# Mutating a minibinder against an F5/8 type C domain

The starting design was a helical minibinder of 93 residues, lying against the loops and strands of an F5/8 type C domain-containing protein from Protostomia. However plausible, the structures and binding effects described here were computed, not measured.

Target: MFDLALSEAGAQIILATSSDDKYPPENMIDGKDDTFWTTCGLYPQEFIIKFTSLVSINTIQISCYNVKKLKMEVSSDDNQAFKTLAEKELQPSDSAPQSEEISGRNVKAMNLRVVIESGYDHFCAVYKICVHGNAERS

Starting binder: SSEERFNEFAEEYKQEFIDFVREYYGEDSELADAAEYSGELDEEMEEFGEKGETITKAFDKLLEENADLVDEDFEIEYHKFLQRLHIKFLERQ

This is the structural model for those sequences.
Amino acid sequence: MFDLALSEAGAQIILATSSDDKYPPENMIDGKDDTFWTTCGLYPQEFIIKFTSLVSINTIQISCYNVKKLKMEVSSDDNQAFKTLAEKELQPSDSAPQSEEISGRNVKAMNLRVVIESGYDHFCAVYKICVHGNAERS
Amino acid sequence: SSEERFNEFAEEYKQEFIDFVREYYGEDSELADAAEYSGELDEEMEEFGEKGETITKAFDKLLEENADLVDEDFEIEYHKFLQRLHIKFLERQ
């Protein structure tokens, strides 16, 4: 399986509710562990990853800080409404960034919407999001 | 916890908060004096730290309890101040 969310693979952040010039949302999909996107405003905060084609999502991995309630949504088409894939309440991390692995259940998706509904403090950060799966053929 | 790691810098953040208030309202600020000299902020920082929560919640509580001294423009600048602390902490990691 391949990381479908990498900017190097052609994936794009097509929406983010916060965009600090120094810590932009593209830092989440650059393949680096030490870059991050940070929020600039109140919860909820969200971002949308658009893949290069329709994909089948096996696994989503997210590395973050100060995230409490997290919701993953998918759409198979730019014109379709998002549907919920998963909801998680993350625990605070003791010594490392928060890390969650979420089953994609092999759902088909063109877009992945990630909603941070709440956090443990005023602001949060996302270091990396990886989406493993396969490109679909039509 | 990440809250405990954040709170390792509690005295620095307290001073930055006091300095921020004085920059906004001036050196004779009633609010900054409350933060520095009343003991109230120190008590709240200790309480939130014992609960395993970040000490920025103590800043929030001080402002809530002194809401008659806080205006809308200050709240905007306070939110920016909190973001600066957040980023400063992340850059140290």

Binder helix 5 supplied most of the interface. Its H79, L82, Q83 and H86 gathered around target H122 and F123, while I87, F89, L90 and E91 covered an aromatic patch including target Y23, F36 and Y65. Alongside, binder T54 and T56 hydrogen-bonded to target D121, and binder D60 to target H122.

Each step mutated the parent, meaning the best binder so far, and only improvements were carried forward.

## Step 1: R5→V/K57→E/H86→F/E91→Q

The predicted affinity of this variant came out behind the parent's. F86 kept the histidine's packing and reached target A125, but could not hydrogen-bond to target T38 or the C124 backbone. Q91 still bonded to target Y23, whereas V5 lost target S95 and E57 made no lasting contact. No single mutation could be blamed.

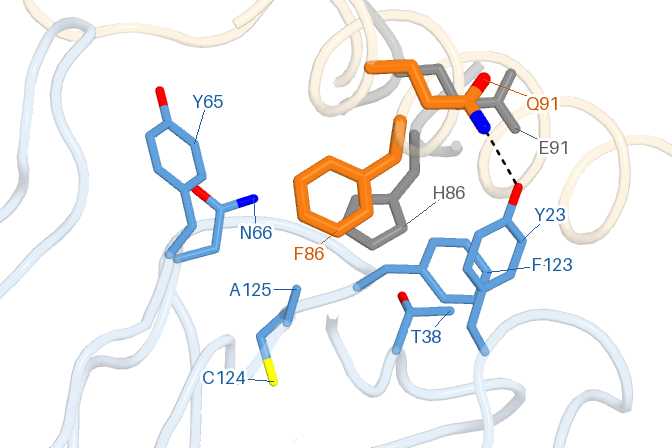
H86→F and E91→Q near target Y23, T38, Y65 and F123, with old side chains gray, new ones orange and target residues blue. The close-ups each come from a single predicted structure, whose polar contacts are dashed; the description keeps to bonds found in a majority of the models.

## Step 2: T56→K/L82→F/Q83→I/F89→Y

For predicted binding, these mutations were highly detrimental. The variant could not be placed reliably, so its contacts were unknown. Isoleucine could not have reproduced the side-chain hydrogen bond from Q83 to the target T39 backbone, one possible cost among several.

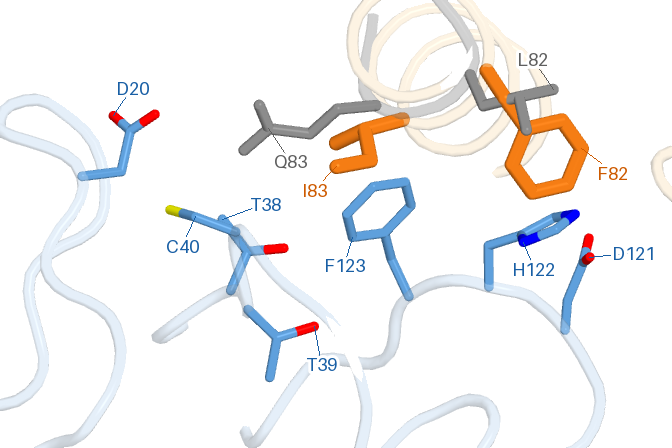
Q83→I and L82→F laid onto the parent's pose, near target T39, H122 and F123.

## Step 3: E3→F/D60→E/Q83→A/F89→Y

Against the parent, this variant's modelled binding was judged far worse, and no dependable arrangement emerged. Alanine removed most of a side chain that had reached target T39 and F123, while glutamate lengthened the acidic partner of target H122.

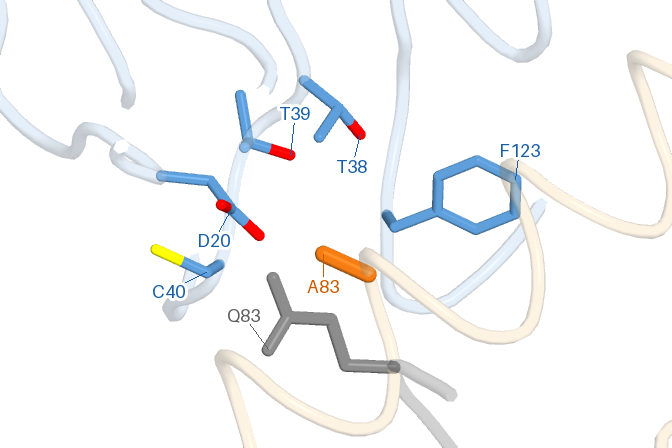
Q83→A near target T38, T39 and F123.

## Step 4: S2→R/E75→L/Q83→Y/H86→F

Introducing these mutations improved predicted binding, and the variant became the parent. Y83 exchanged the bond to the target T39 backbone for hydrogen bonds to target D20 and T38, and lay against target D20, C40 and F123. R2 left target Y65 and S93 for the acidic D94, and L75 made no steady contact.

F86 again traded hydrogen bonds for nonpolar contact. Since it had also appeared in the unfavorable first step, its companions evidently mattered. Tyrosine, offering both a ring and a hydroxyl to a partly polar site, was a plausible contributor.

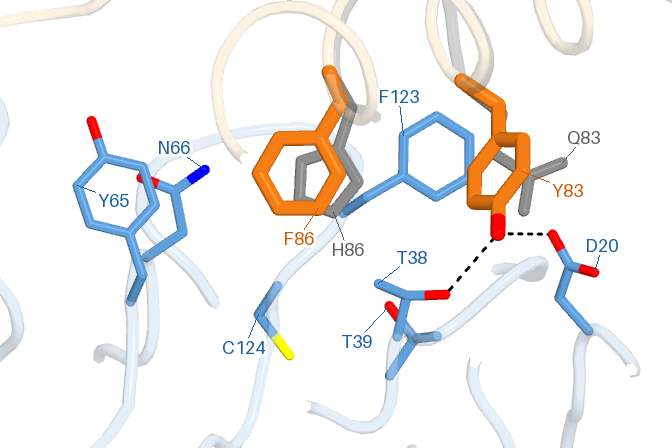
H86→F and Q83→Y near target D20, T38, Y65 and F123.

## Step 5: F6→Y/L82→V/L90→R/E91→R

With these mutations, the complex was expected to form far less readily, and its geometry was uncertain. L90 had nestled among target F36, Y65 and A125, a largely hydrophobic site that probably suited a charged arginine poorly.

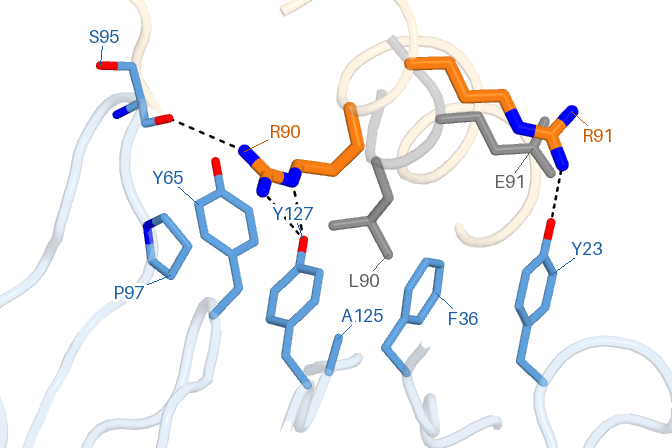
L90→R and E91→R near target Y23, F36, Y65 and A125.

## Step 6: E16→D/E44→L/F89→E

By the model's reckoning, this variant was a stronger binder than the parent, which it replaced. E89 gave up the phenylalanine's contact with target Y65, and binder F86 newly met target T38. Neither D16 nor L44 engaged the target. The contacts did not clearly explain the gain, but a ring at binder position 89 appeared dispensable.

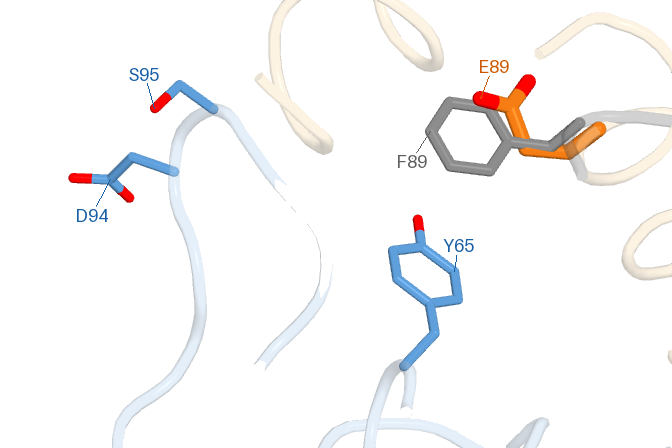
F89→E near target Y65, D94 and S95.

## Step 7: D60→L/F86→L/L90→F/Q93→E

Computed affinity fell far behind the parent's, and the binder shifted on the target. L60 touched target H122 without the former hydrogen bond, and L86 lost target T38, Y65 and C124. F90 added contact with target F123 and binder H79 found new bonds to the target backbone, apparently without making up the loss.

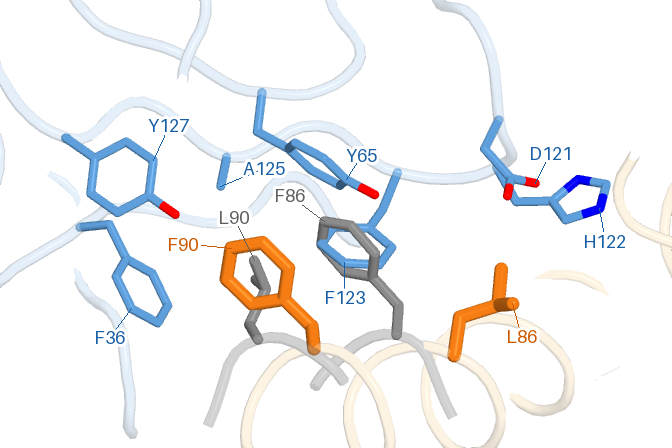
L90→F and F86→L near target F36, Y65, H122 and F123.

## Step 8: R2→M/L82→N/F86→I/Q93→W

This combination was strongly detrimental to modelled binding. N82 gained a hydrogen bond to target H122, and W93 spread over target Y65, S95 and A96. However, I86 lost target T38 and C124, and binder T54 lost its bond to target D121. A branched side chain may have filled the site of F86 less well than a flat ring.

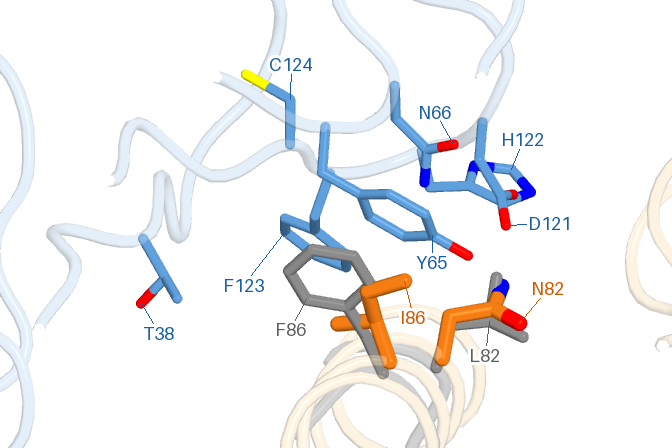
F86→I and L82→N near target T38, Y65, H122 and C124.

## Step 9: R2→K/Y83→F/F86→W/E91→R

Predicted binding was judged much worse than the parent's. The binder moved: F83, lacking a hydroxyl, lost the bonds to target D20 and T38, W86 lay against target Y65 and S95, and R91 made no bond to target Y23. Lost polar anchors and added bulk could both have encouraged the shift.

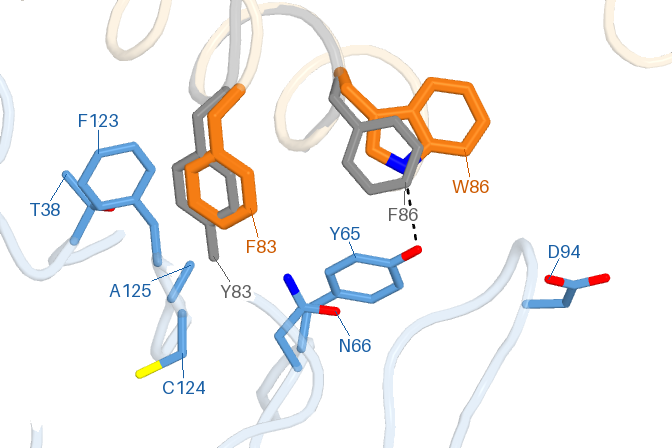
Y83→F and F86→W near target T38, Y65 and F123, with the parent laid onto the new pose.

## Step 10: S1→T/F86→L/L90→N/E91→D

These mutations brought a steep decline in predicted binding, with no trustworthy placement. Asparagine put a polar amide where leucine had faced target F36 and A125. Removing the F86 ring and shortening E91 may have weakened helix 5's hold further.

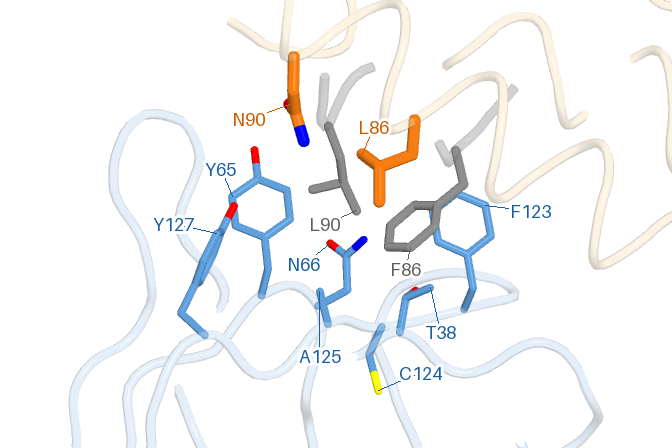
F86→L and L90→N near target Y65, F123 and A125.

## Step 11: H79→V/L82→F/E91→R/Q93→R

Once so mutated, the binder was expected to form its complex much less readily. V79 lost target L42 and only grazed target F123. Yet F82 added contact with that ring, R91 kept a bond to target Y23, and R93 rested on target Y65. The contacts did not account well for so large a decline.

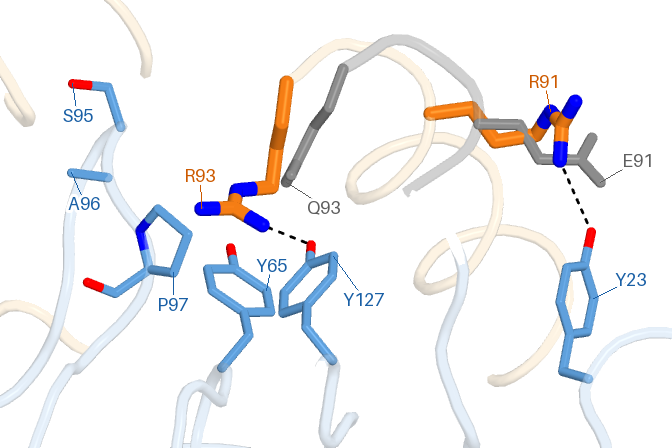
Q93→R and E91→R near target Y23, Y65 and Y127.

## Step 12: E27→G/T56→S/K80→H/E89→I

The model rated this variant a stronger binder, and it became the parent. S56 lost the threonine's hydrogen bond to target D121, I89 merely brushed target Y65, and G27 and H80 made no persistent contact. The interface offered no clear explanation, although the bond from binder position 56 seemed unnecessary.

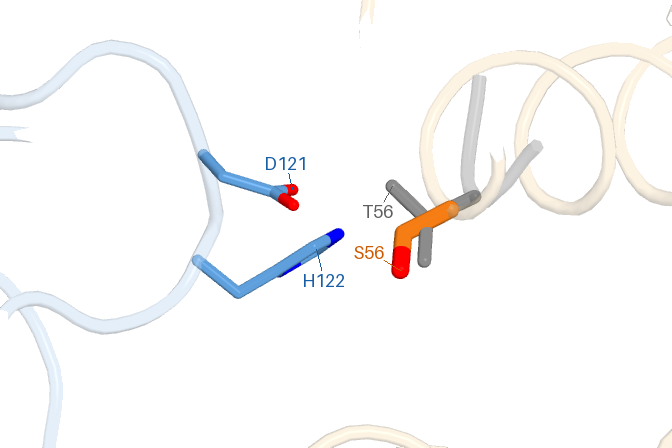
T56→S beside target D121 and H122.

## Step 13: R2→S/L82→F/L90→V/E91→Q

In predicted affinity, this variant trailed the parent badly. F82, V90 and Q91 all gained neighbors, and the V90 backbone bonded to target Y127. Meanwhile S2 lost target D94, binder T54 lost its bond to target D121, and target T38 lost both its bond to Y83 and its contact with F86. The new contacts may have come at the expense of more useful ones.

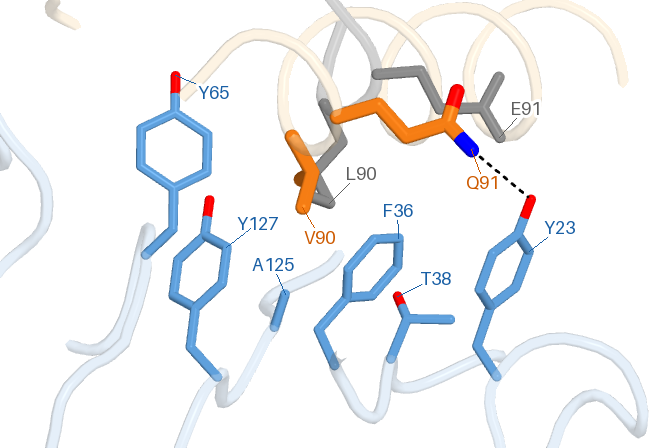
L90→V and E91→Q near target Y23, F36, Y65 and Y127.

## Step 14: R2→Q/T54→V/Y83→G/E91→N

For computed binding, these mutations were severely detrimental, leaving the binder's position unresolved. Glycine removed the whole side chain that had joined target D20, T38 and F123, and may have destabilized helix 5. Valine lacked the hydroxyl that T54 had offered target D121.

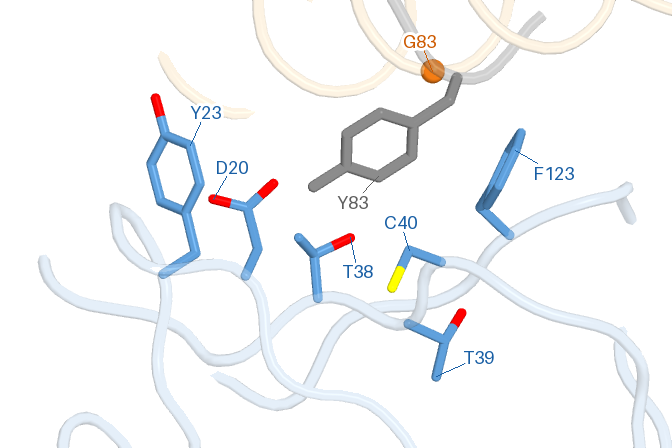
Y83→G near target D20, T38, C40 and F123.

## Step 15: S56→Y/K57→R/D60→K/L90→F

Compared with the parent, this variant was predicted to bind far worse. Y56 settled against target D121 and H122, and F90 reached target Y127. But K60 lost target H122, and binder T54 no longer bonded to target D121. Extra packing seemed a poor substitute for hydrogen bonds to this polar loop.

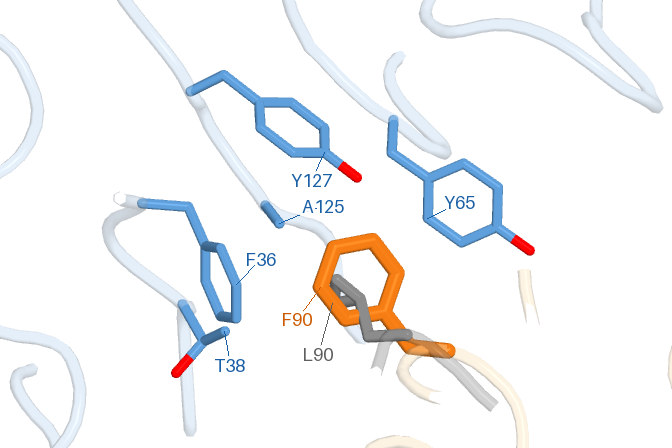
L90→F near target F36, Y65, A125 and Y127.

## Step 16: K57→R/D60→E/Y83→F/F86→W

Introducing these conservative mutations sharply reduced modelled binding. E60 retained the bond to target H122, and W86 made one to target T38. F83 stayed in the tyrosine's site without its bonds to target D20 and T38, and binder I87 lost target T38. As in step 9, the missing hydroxyl could not be separated from the bulkier tryptophan.

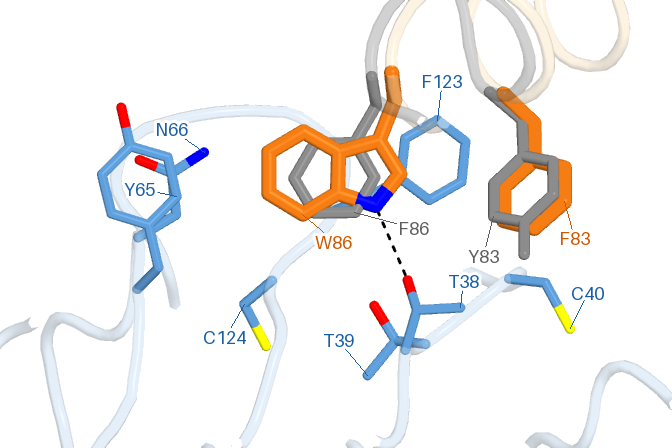
F86→W and Y83→F near target T38, C40, Y65 and F123.

## Step 17: K57→L/H79→K/Y83→F/L90→W

After these mutations, the complex was predicted to form far less readily, and no reliable structure resulted. The Y83 hydroxyl was absent again, this time with F86 intact. Tryptophan might also have crowded target F36 and Y65, and lysine replaced a ring beside target F123.

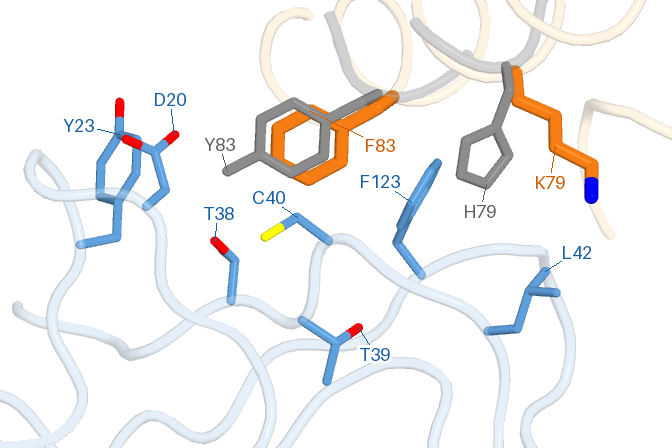
Y83→F and H79→K laid onto the parent's pose, near target D20, T38, L42 and F123.

## Step 18: R2→K/K57→Q/D60→L/H79→N

By the model's estimate, this was a much weaker binder than the parent. K2 preserved contact with target D94, but L60 lost target H122 and N79 only skimmed target H122 and F123. With Y83, F86 and L90 unchanged, the decline suggested that contacts flanking them mattered too.

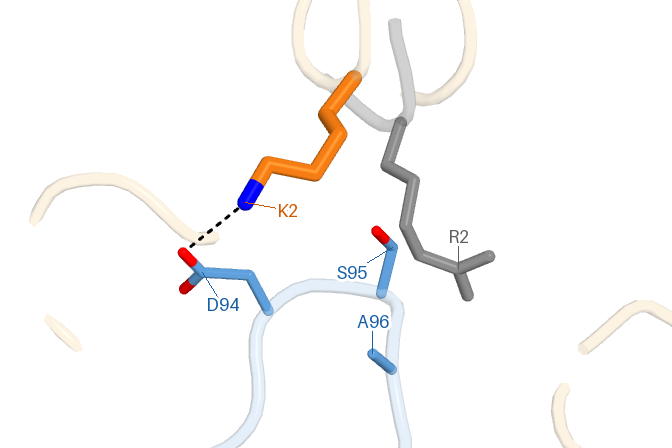
R2→K near target D94, S95 and A96.

## Step 19: H79→M/F86→V/E91→F

Predicted affinity came out far behind the parent's. M79 lay against target H122 and F123, while F91 replaced a hydrogen bond with packing against target Y23 and F36. V86 retained only target F123, losing T38, Y65 and C124, which again suggested that smaller aliphatic side chains could not span this site.

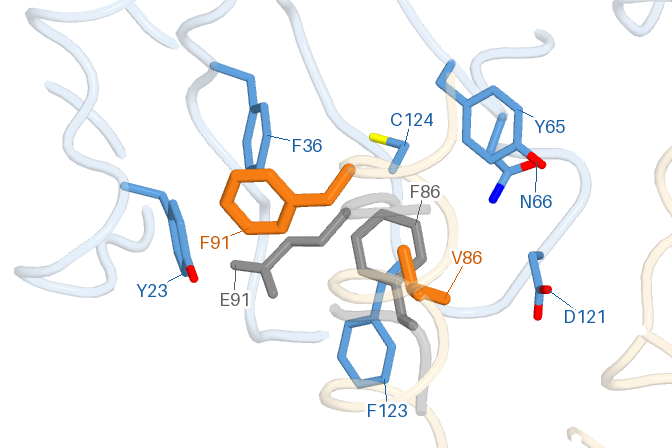
F86→V and E91→F near target Y23, F36, Y65 and F123.

## The resulting design

The best design came from step 12 and was predicted to bind far better than the start. It carried S2→R/E16→D/E27→G/E44→L/T56→S/E75→L/K80→H/Q83→Y/H86→F/F89→I.

Final binder: SREERFNEFAEEYKQDFIDFVREYYGGDSELADAAEYSGELDELMEEFGEKGETISKAFDKLLEENADLVDEDFLIEYHHFLYRLFIKILERQ

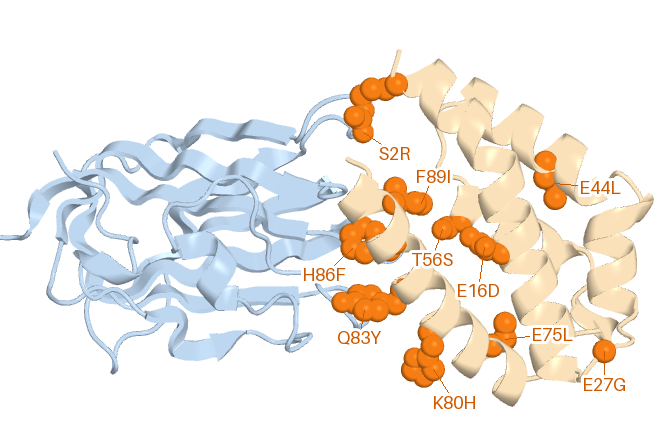
The final complex, with the target pale blue, the binder pale orange and side chains that differ from the start as orange spheres.

## What the target wants from a binder

Because mutations always came in groups, preferences at single positions remained inferences. The predictions favored a helix presenting tyrosine at 83, its hydroxyl bonded to target D20 and T38; phenylalanine at 86, spanning target Y65 and F123; and leucine at 90, against target F36, Y65 and A125. Binder H79, L82 and I87 extended this packing.

Around that center, they favored polar partners: binder T54 for target D121, D60 for target H122, E91 for target Y23, and perhaps R2 near target D94. Neither a ring at binder position 89 nor a hydrogen bond from 56 appeared necessary.

The predictions disfavored variants that lost the tyrosine at 83, put aliphatic residues or tryptophan at 86, changed the size or polarity of L90, or replaced D60, H79, L82 or E91, even when the substitutes touched more of the target.